The surface this antibody Fv covers is a stretch of helix, the loop leading into it and the neighbouring strands, where exposed leucines lie among charged side chains. It belongs to a STAS/SEC14 domain-containing protein from Methylobacterium.

Target sequence: MTLSLQPVRIRTESSDEEGRLVLAEGILVAILVRLSSDHGAEAGCWFLEVGFGRLGSPRPAPFLDLAEALTWIAAQDVPSTG

Starting Fv: VH: QVQLQESGPGLVKPSETLSLTCTVSGFSVSGSPWHWVRQAPGKGLEWLGVIYPSGTTKYNTPFTSRLTISVDTSKNQFSLKLSSVTAADTAVYYCARTDDNALDHWGQGTLVTVSS VL: EIVLTQSPDFQSVTPKEKVTITCRASQSVVEFLHWYQQKPDQSPKLLIKHGTTLESGIPSRFSGSGSGTDFTLTINSLEAEDAATYYCQQSYGYPRTFGQGTKLEIK

Backbone model:
């Protein structure tokens, strides 16, 4: 499975946030949002704002960086037999 | 306008602690992860470690017992301490910022020589 | 640990030629592969992030391609100022790792 990232801005109630669409071979599987400085120690971490399918719930704790987020997403979507 | 500048002693005796500081200007040290990378003379780049705004650190395996990376938010700096140095630790040391997982800003580097 | 192997280690090239440098990862790094240029006595400079994205201010003769395990940096119409050592670096796993470097010289 090949994951890719597409940068986006995400409108929130308080501000426009930096985000990434996570695509699995062109199919949107998740949306990540970078936590702003208002989040204290979690500032700059990436939060799974939306997960589709198996990623829908429960939401994991924020990831330290995008690579950790994608590692986790890939582990959830590992094919078993095809 | 983000600028990074390494500072510290250029000469360190074997068995002592190498201590460097990276001064950040044009950006808050609390806003990004910060890395240390080194390059021995005539050799390639070696990643040493990173510190995140959370205070979480990750260190390259050979350095886990000797390396400490820390942040001083009041001075807008982060630092490196490498204990028990040998001649093998002689290198140019770079500080760098992560943006979108890439190292987009680097300091100019400082040579540290380990010699008696 | 994810090992990055660059090819070639060294290349002497004529100006205006096309240069291709490869980086192979020992396991998939998705798109977390970046390219840096280091000129003599200078700090590394980010050229390409995430395999294909050209960093702002980098000349368009530089391009990147690939994903997963096989990545390529291409320099179309080489300039004299491109004489440097080039490194790939992965940010998918810990520890972060660099390739061994590719030194380009101008004939």
């Amino acid at each position: 499975m090949t994951l890719s990232l597409q940068p986006v801005r995400i409108r929130t109630e308080s501000s426009d946030e930096e985000g990434r669409l996570v695509l699995a071979e062109g199919i949107l599987v998740a949306i990540l949002v970078r936590l702003s400085s208002d989040h204290g120690a979690e500032a700059g971490c990436w939060f799974l704002e939306v997960g589709f399918g198996r990623l829908g719930s429960p939401r994991p704790a924020p990831f330290l960086d995008l690579a950790e987020a994608l590692t986790w997403i890939a582990a959830q979507d590992v094919p078993s037999t095809g | 306008q983000v600028q990074l500048q390494e500072s510290g002693p250029g000469l360190v005796k074997p068995s002592e602690t190498l201590s460097l500081t990276c001064t950040v200007s044009g950006f808050s040290v609390s806003g990004s992860p910060w890395h240390w990378v080194r390059q021995a003379p005539g050799k390639g780049l070696e990643w040493l470690g990173v510190i995140y705004p959370s205070g979480t650190t990750k260190y390259n395996t050979p350095f886990t017992s000797r390396l400490t990376i820390s942040v001083d938010t009041s001075k807008n700096q982060f630092s490196l301490k490498l204990s028990s140095v040998t001649a093998a630790d002689t290198a140019v040391y770079y500080c760098a910022r992560t943006d979108d997982n890439a190292l987009d800003h680097w300091g100019q580097g400082t040579l540290v020589t380990v010699s008696s | 640990e994810i090992v990055l192997t660059q090819s070639p280690d060294f290349q002497s090239v004529t100006p205006k030629e096309k240069v291709t440098i490869t980086c192979r990862a020992s396991q998939s790094v998705v798109e977390f592969l970046h390219w840096y240029q280091q000129k003599p006595d200078q700090s590394p400079k980010l050229l390409i992030k995430h395999g294909t994205t050209l960093e702002s201010g980098i000349p368009s003769r530089f391009s990147g391609s690939g994903s997963g395990t096989d990545f390529t940096l291409t320099i179309n119409s080489l300039e004299a100022e491109d004489a440097a050592t080039y490194y790939c670096q992965q940010s998918y796993g810990y520890p972060r790792t660099f390739g061994q470097g590719t030194k380009l010289e101008i004939k």

Every structure and binding outcome here is computed, not measured. H: and L: mark the binder's heavy and light chains, target residues carry no prefix, and numbering is sequential along each chain.

At the start, H:Tyr52 and H:Thr56 rest against Leu64, while H:Tyr52, L:Tyr94 and L:Arg96 make polar contacts with Asp65. L:Phe32 covers Leu5 and Leu66, and salt bridges join H:Lys58 to Glu68 and H:Asp100 to Arg20.

The first candidate, H:N101Q in CDR-H3, is predicted to enhance affinity. The asparagine only grazes Asp65 and Leu66, whereas glutamine, one methylene longer, lies against both and hydrogen-bonds to the Leu66 backbone. That reach probably explains the gain. Elsewhere, L:Val30 picks up Leu70 and the H:Lys58 salt bridge goes. This becomes the baseline.

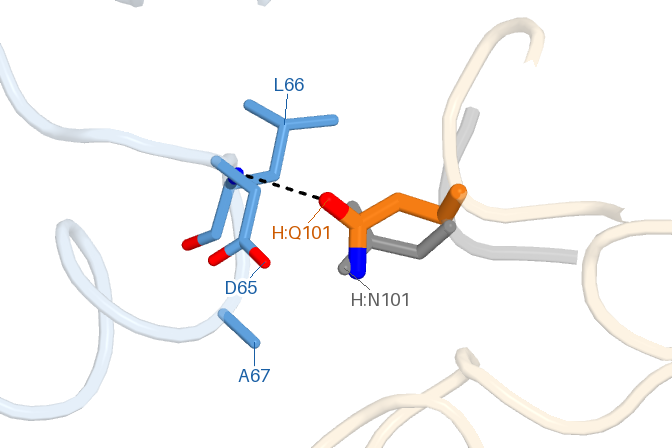
H:N101Q beside Asp65, Leu66 and Ala67, with the old side chain gray, the new one orange and target residues blue. These views use one predicted model apiece and draw its polar contacts as dashes; the text follows the consensus of the predictions, so the two can differ.

If the binder takes on H:S54Y/L:F32V, its predicted engagement is severely impaired. In the baseline, H:Ser54 in CDR-H2 shares a backbone hydrogen bond with Ala41, and L:Phe32 in CDR-L1 spans Leu5, Leu66, Ala67 and Leu70. The candidate cannot be placed reliably, so we can only guess whether valine underfills that patch or tyrosine crowds the Ala41 loop.

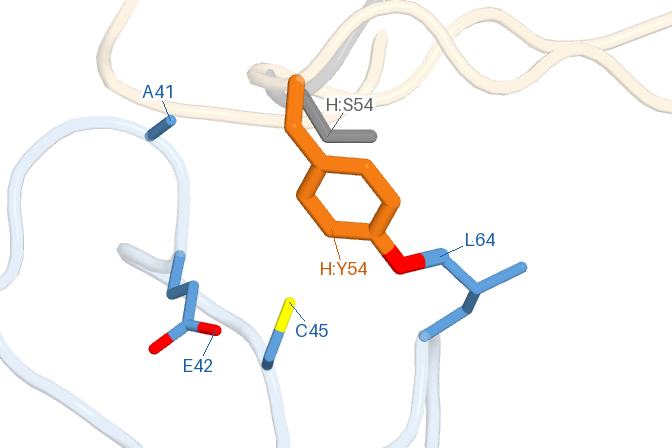
H:S54Y with Ala41, Glu42, Cys45 and Leu64.

What L:V30E/L:Y92Q does is reduce modelled binding. L:Val30 sits against Leu70, which glutamate hardly reaches, and in CDR-L3 the contact of L:Tyr92 with Ala67 gives way to a glutamine hydrogen bond with Thr71. Trading nonpolar contact for polar groups seems a poor bargain here, though the two effects cannot be separated.

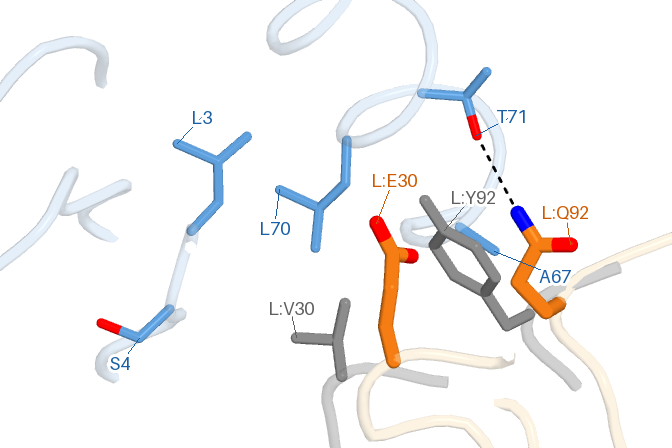
L:V30E/L:Y92Q with Leu3, Ser4, Ala67, Leu70 and Thr71.

After L:Y92F, the binder is expected to hold on about as tightly as the baseline does. Either ring leans on Ala67, so the hydroxyl appears dispensable. The baseline keeps its tyrosine.

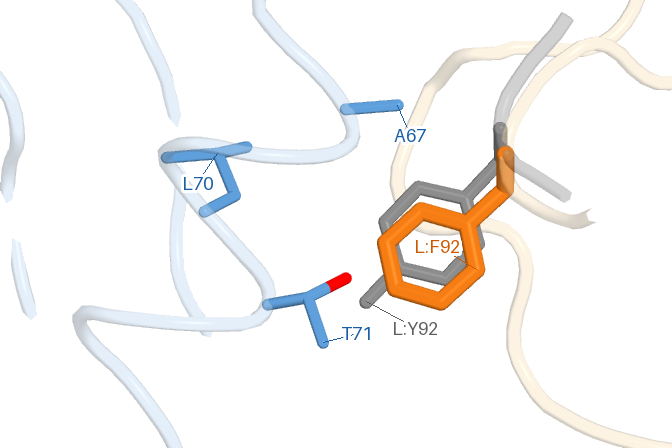
L:Y92F with Ala67, Leu70 and Thr71.

For L:F32Y/L:Y94D, the computed verdict is much worse binding. No trustworthy pose emerges to show what becomes of the L:Phe32 contacts or the hydrogen bond from L:Tyr94, in CDR-L3, to Asp65. A hydroxyl among leucines and a carboxylate near Asp65 are both plausible liabilities.

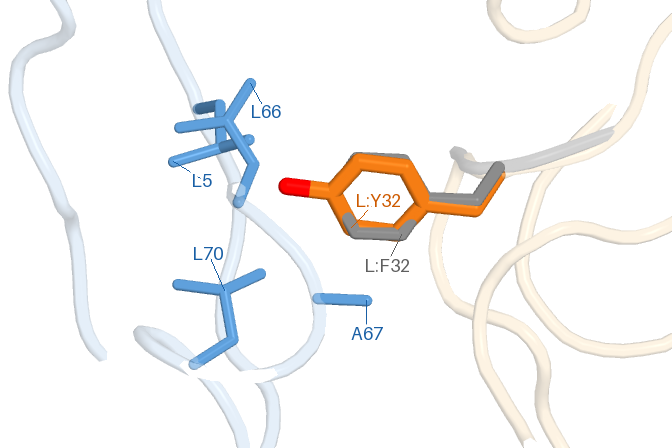
L:F32Y laid onto the baseline's pose, with Leu5, Leu66, Ala67 and Leu70.

The H:G31L/H:S54N replacements enhance predicted affinity. H:Gly31 in CDR-H1 has no steady partner, while leucine brushes Ser37 and Ala43. H:Asn54 lightly touches Ala41 and Leu64, without the serine's backbone bond to Ala41. Such faint contacts do not really explain the gain, and neither replacement can claim it alone. Both enter the baseline.

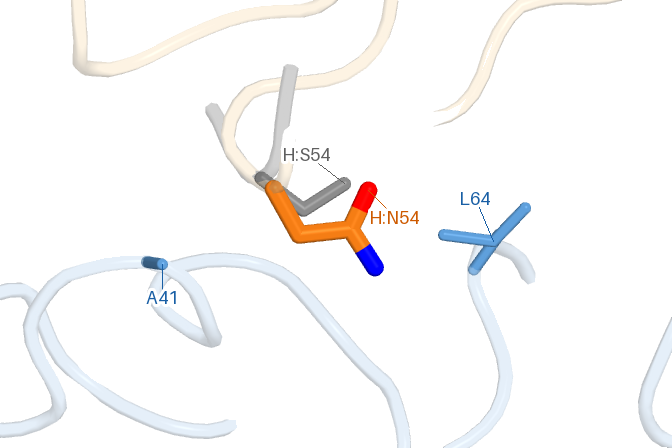
H:S54N with Ala41 and Leu64.

With H:Q101E, engagement is expected to be impaired. Glutamate keeps the hydrogen bond to the Leu66 backbone but puts a negative charge beside Asp65, where the neutral amide lay. Repulsion is the likely cost, even though L:Tyr94 gains a hydrogen bond to Asp65.

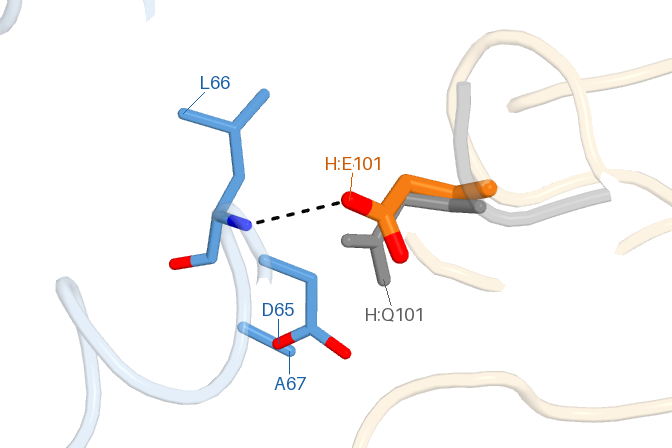
H:Q101E with Asp65, Leu66 and Ala67.

What H:Y52V does, basically, is cut predicted binding sharply. This CDR-H2 tyrosine lies on Leu64 and hydrogen-bonds to Asp65, and with valine the complex has no convincing arrangement. A short, branched side chain presumably cannot stand in for the ring's reach and broad face.

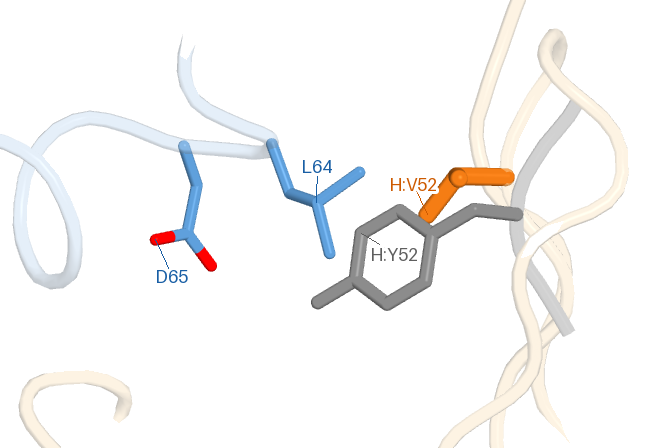
H:Y52V with Leu64 and Asp65.

After L:E31D/L:S91K, the modelled binder holds on more loosely than the baseline. L:Glu31 in CDR-L1 lies along Leu5, which the shorter aspartate scarcely meets. In CDR-L3, L:Lys91 skims Ala67 just as the serine does, adding bulk and charge for no evident return. H:Gln101 also loses its bond to the Leu66 backbone, so the disturbance may spread beyond the light chain.

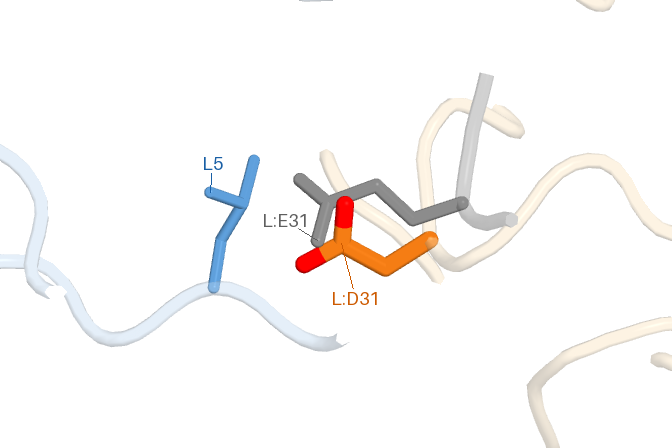
L:E31D with Leu5.

The predicted verdict on L:F32W is far weaker binding. Tryptophan covers Leu5, Leu66, Ala67 and Leu70 as phenylalanine does, and H:Gln101 even gains a hydrogen bond to the Ala67 backbone. The contacts do not explain the loss; perhaps the larger ring fits the patch less comfortably.

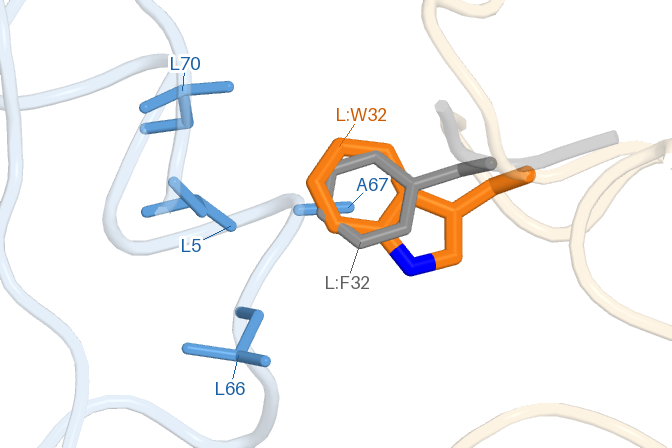
L:F32W with Leu5, Leu66, Ala67 and Leu70.

The H:P53S/L:F32W pair reduces predicted affinity. Serine in CDR-H2 grazes Ala41 and Ala43 as proline does, and tryptophan keeps the phenylalanine's partners. H:Asn54 now settles against Ala41 with a backbone hydrogen bond, and H:Gln101 again reaches the Ala67 backbone. The loss is smaller than with tryptophan alone, so serine may let its loop adjust, but neither replacement is kept.

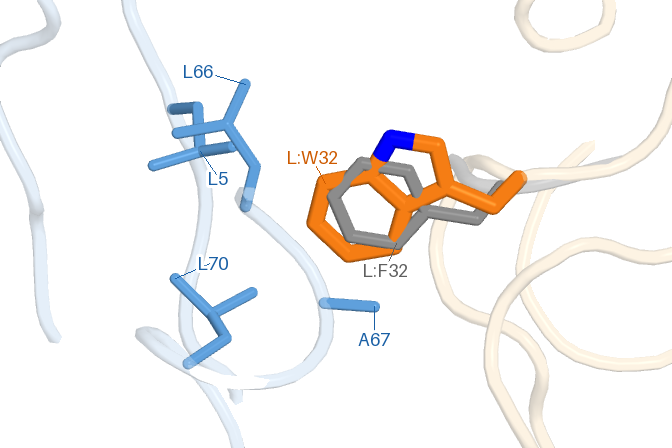
L:F32W in the paired candidate, with Leu5, Leu66, Ala67 and Leu70.

If the binder takes on H:T98S, its engagement is predicted to be enhanced. Neither residue makes steady contact with the target, but H:Gln101, further along CDR-H3, gains the hydrogen bond to the Ala67 backbone. Removing a methyl group may let the loop seat itself better. The serine joins the baseline.

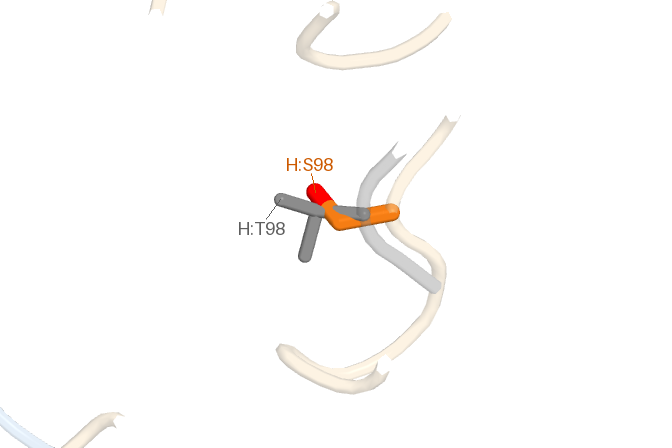
H:T98S, with no target residue close enough to draw.

What H:T56Y does is lower computed binding. Both side chains meet Leu64 from CDR-H2, so the ring finds no new partner, and nearby H:Tyr52 loses its hydrogen bond to Asp65. That may signal crowding around Leu64, though the lost bond need not be the cause.

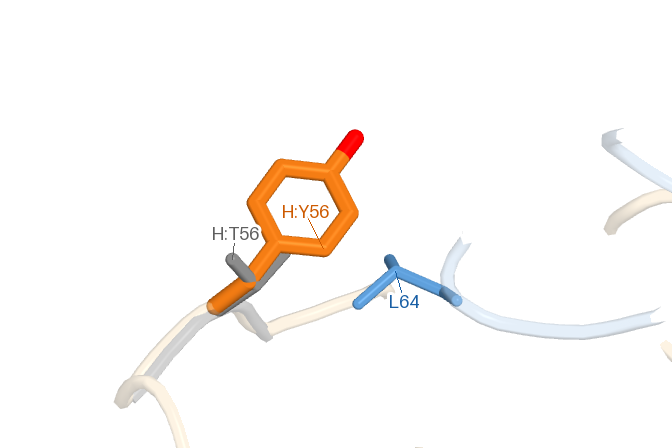
H:T56Y with Leu64.

After L:V30I/L:Y92N, the binder is predicted to hold on more tightly than the baseline. Isoleucine keeps the contact with Leu70, asparagine retains little of the tyrosine's contact with Ala67, and H:Tyr52 loses its bond to Asp65. These changes do not account for a gain, although the larger aliphatic side chain may cover Leu70 better. Since the L:Tyr92 ring can evidently go, glutamate becomes the likelier culprit in L:V30E/L:Y92Q. Both new replacements are carried forward.

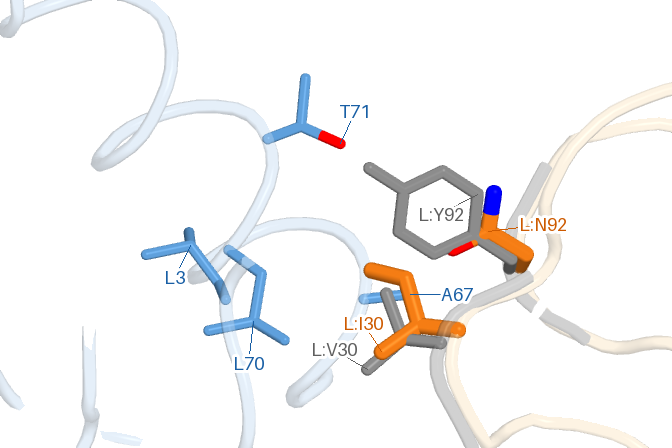
L:V30I/L:Y92N with Leu3, Ala67, Leu70 and Thr71.

For the reversion H:Q101N, the computed verdict is much weaker binding. Asparagine still lies against Asp65 but loses the hydrogen bonds to the Leu66 and Ala67 backbone, and the return of the bond from H:Tyr52 to Asp65 does not compensate. The amide apparently needs glutamine's length to reach the start of the helix.

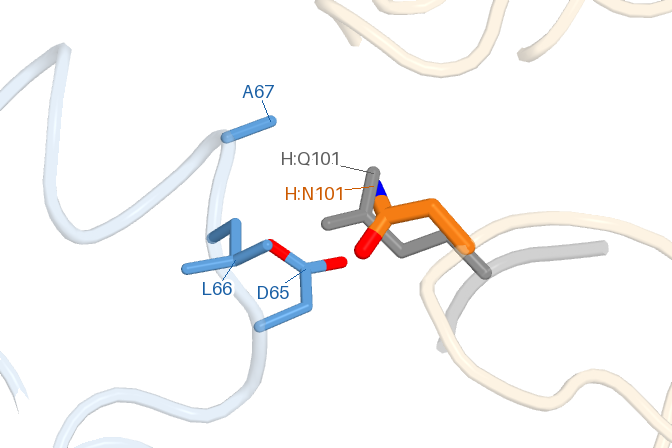
H:Q101N with Asp65, Leu66 and Ala67.

The best design overall carries H:G31L/H:S54N/H:T98S/H:N101Q and L:V30I/L:Y92N, and is predicted to bind far better than the starting Fv.

Final Fv: VH: QVQLQESGPGLVKPSETLSLTCTVSGFSVSLSPWHWVRQAPGKGLEWLGVIYPNGTTKYNTPFTSRLTISVDTSKNQFSLKLSSVTAADTAVYYCARSDDQALDHWGQGTLVTVSS VL: EIVLTQSPDFQSVTPKEKVTITCRASQSVIEFLHWYQQKPDQSPKLLIKHGTTLESGIPSRFSGSGSGTDFTLTINSLEAEDAATYYCQQSNGYPRTFGQGTKLEIK

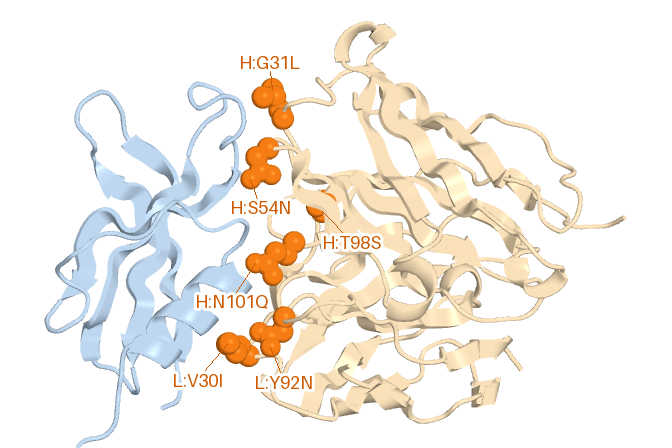
The final complex, with the target pale blue, the binder pale orange and side chains that differ from the start as orange spheres.

The predictions favor a binder centred on the target's stretch from Leu64 to Leu70. They call for a long, neutral amide at H:101 to meet the backbone of Leu66 and Ala67, helped indirectly by serine at H:98. The leucine patch suits phenylalanine at L:32, flanked by an aliphatic residue at L:30 for Leu70 and a side chain long enough at L:31 to reach Leu5. Leu64 is best served by tyrosine at H:52, whose ring seems to matter more than its hydrogen bond, beside a compact threonine at H:56.

Around that core, the final model pairs L:Arg96 with Asp65, H:Asp99 with Arg34, H:Asp100 with Arg20 and L:Tyr94 with Glu68, while H:Leu31 covers Ser37 and H:Pro53 and H:Asn54 cover Ala41. The predictions argue against negative charge near Asp65, polar groups facing the leucines, shorter side chains at H:52 or H:101, and extra bulk at L:32 or H:56.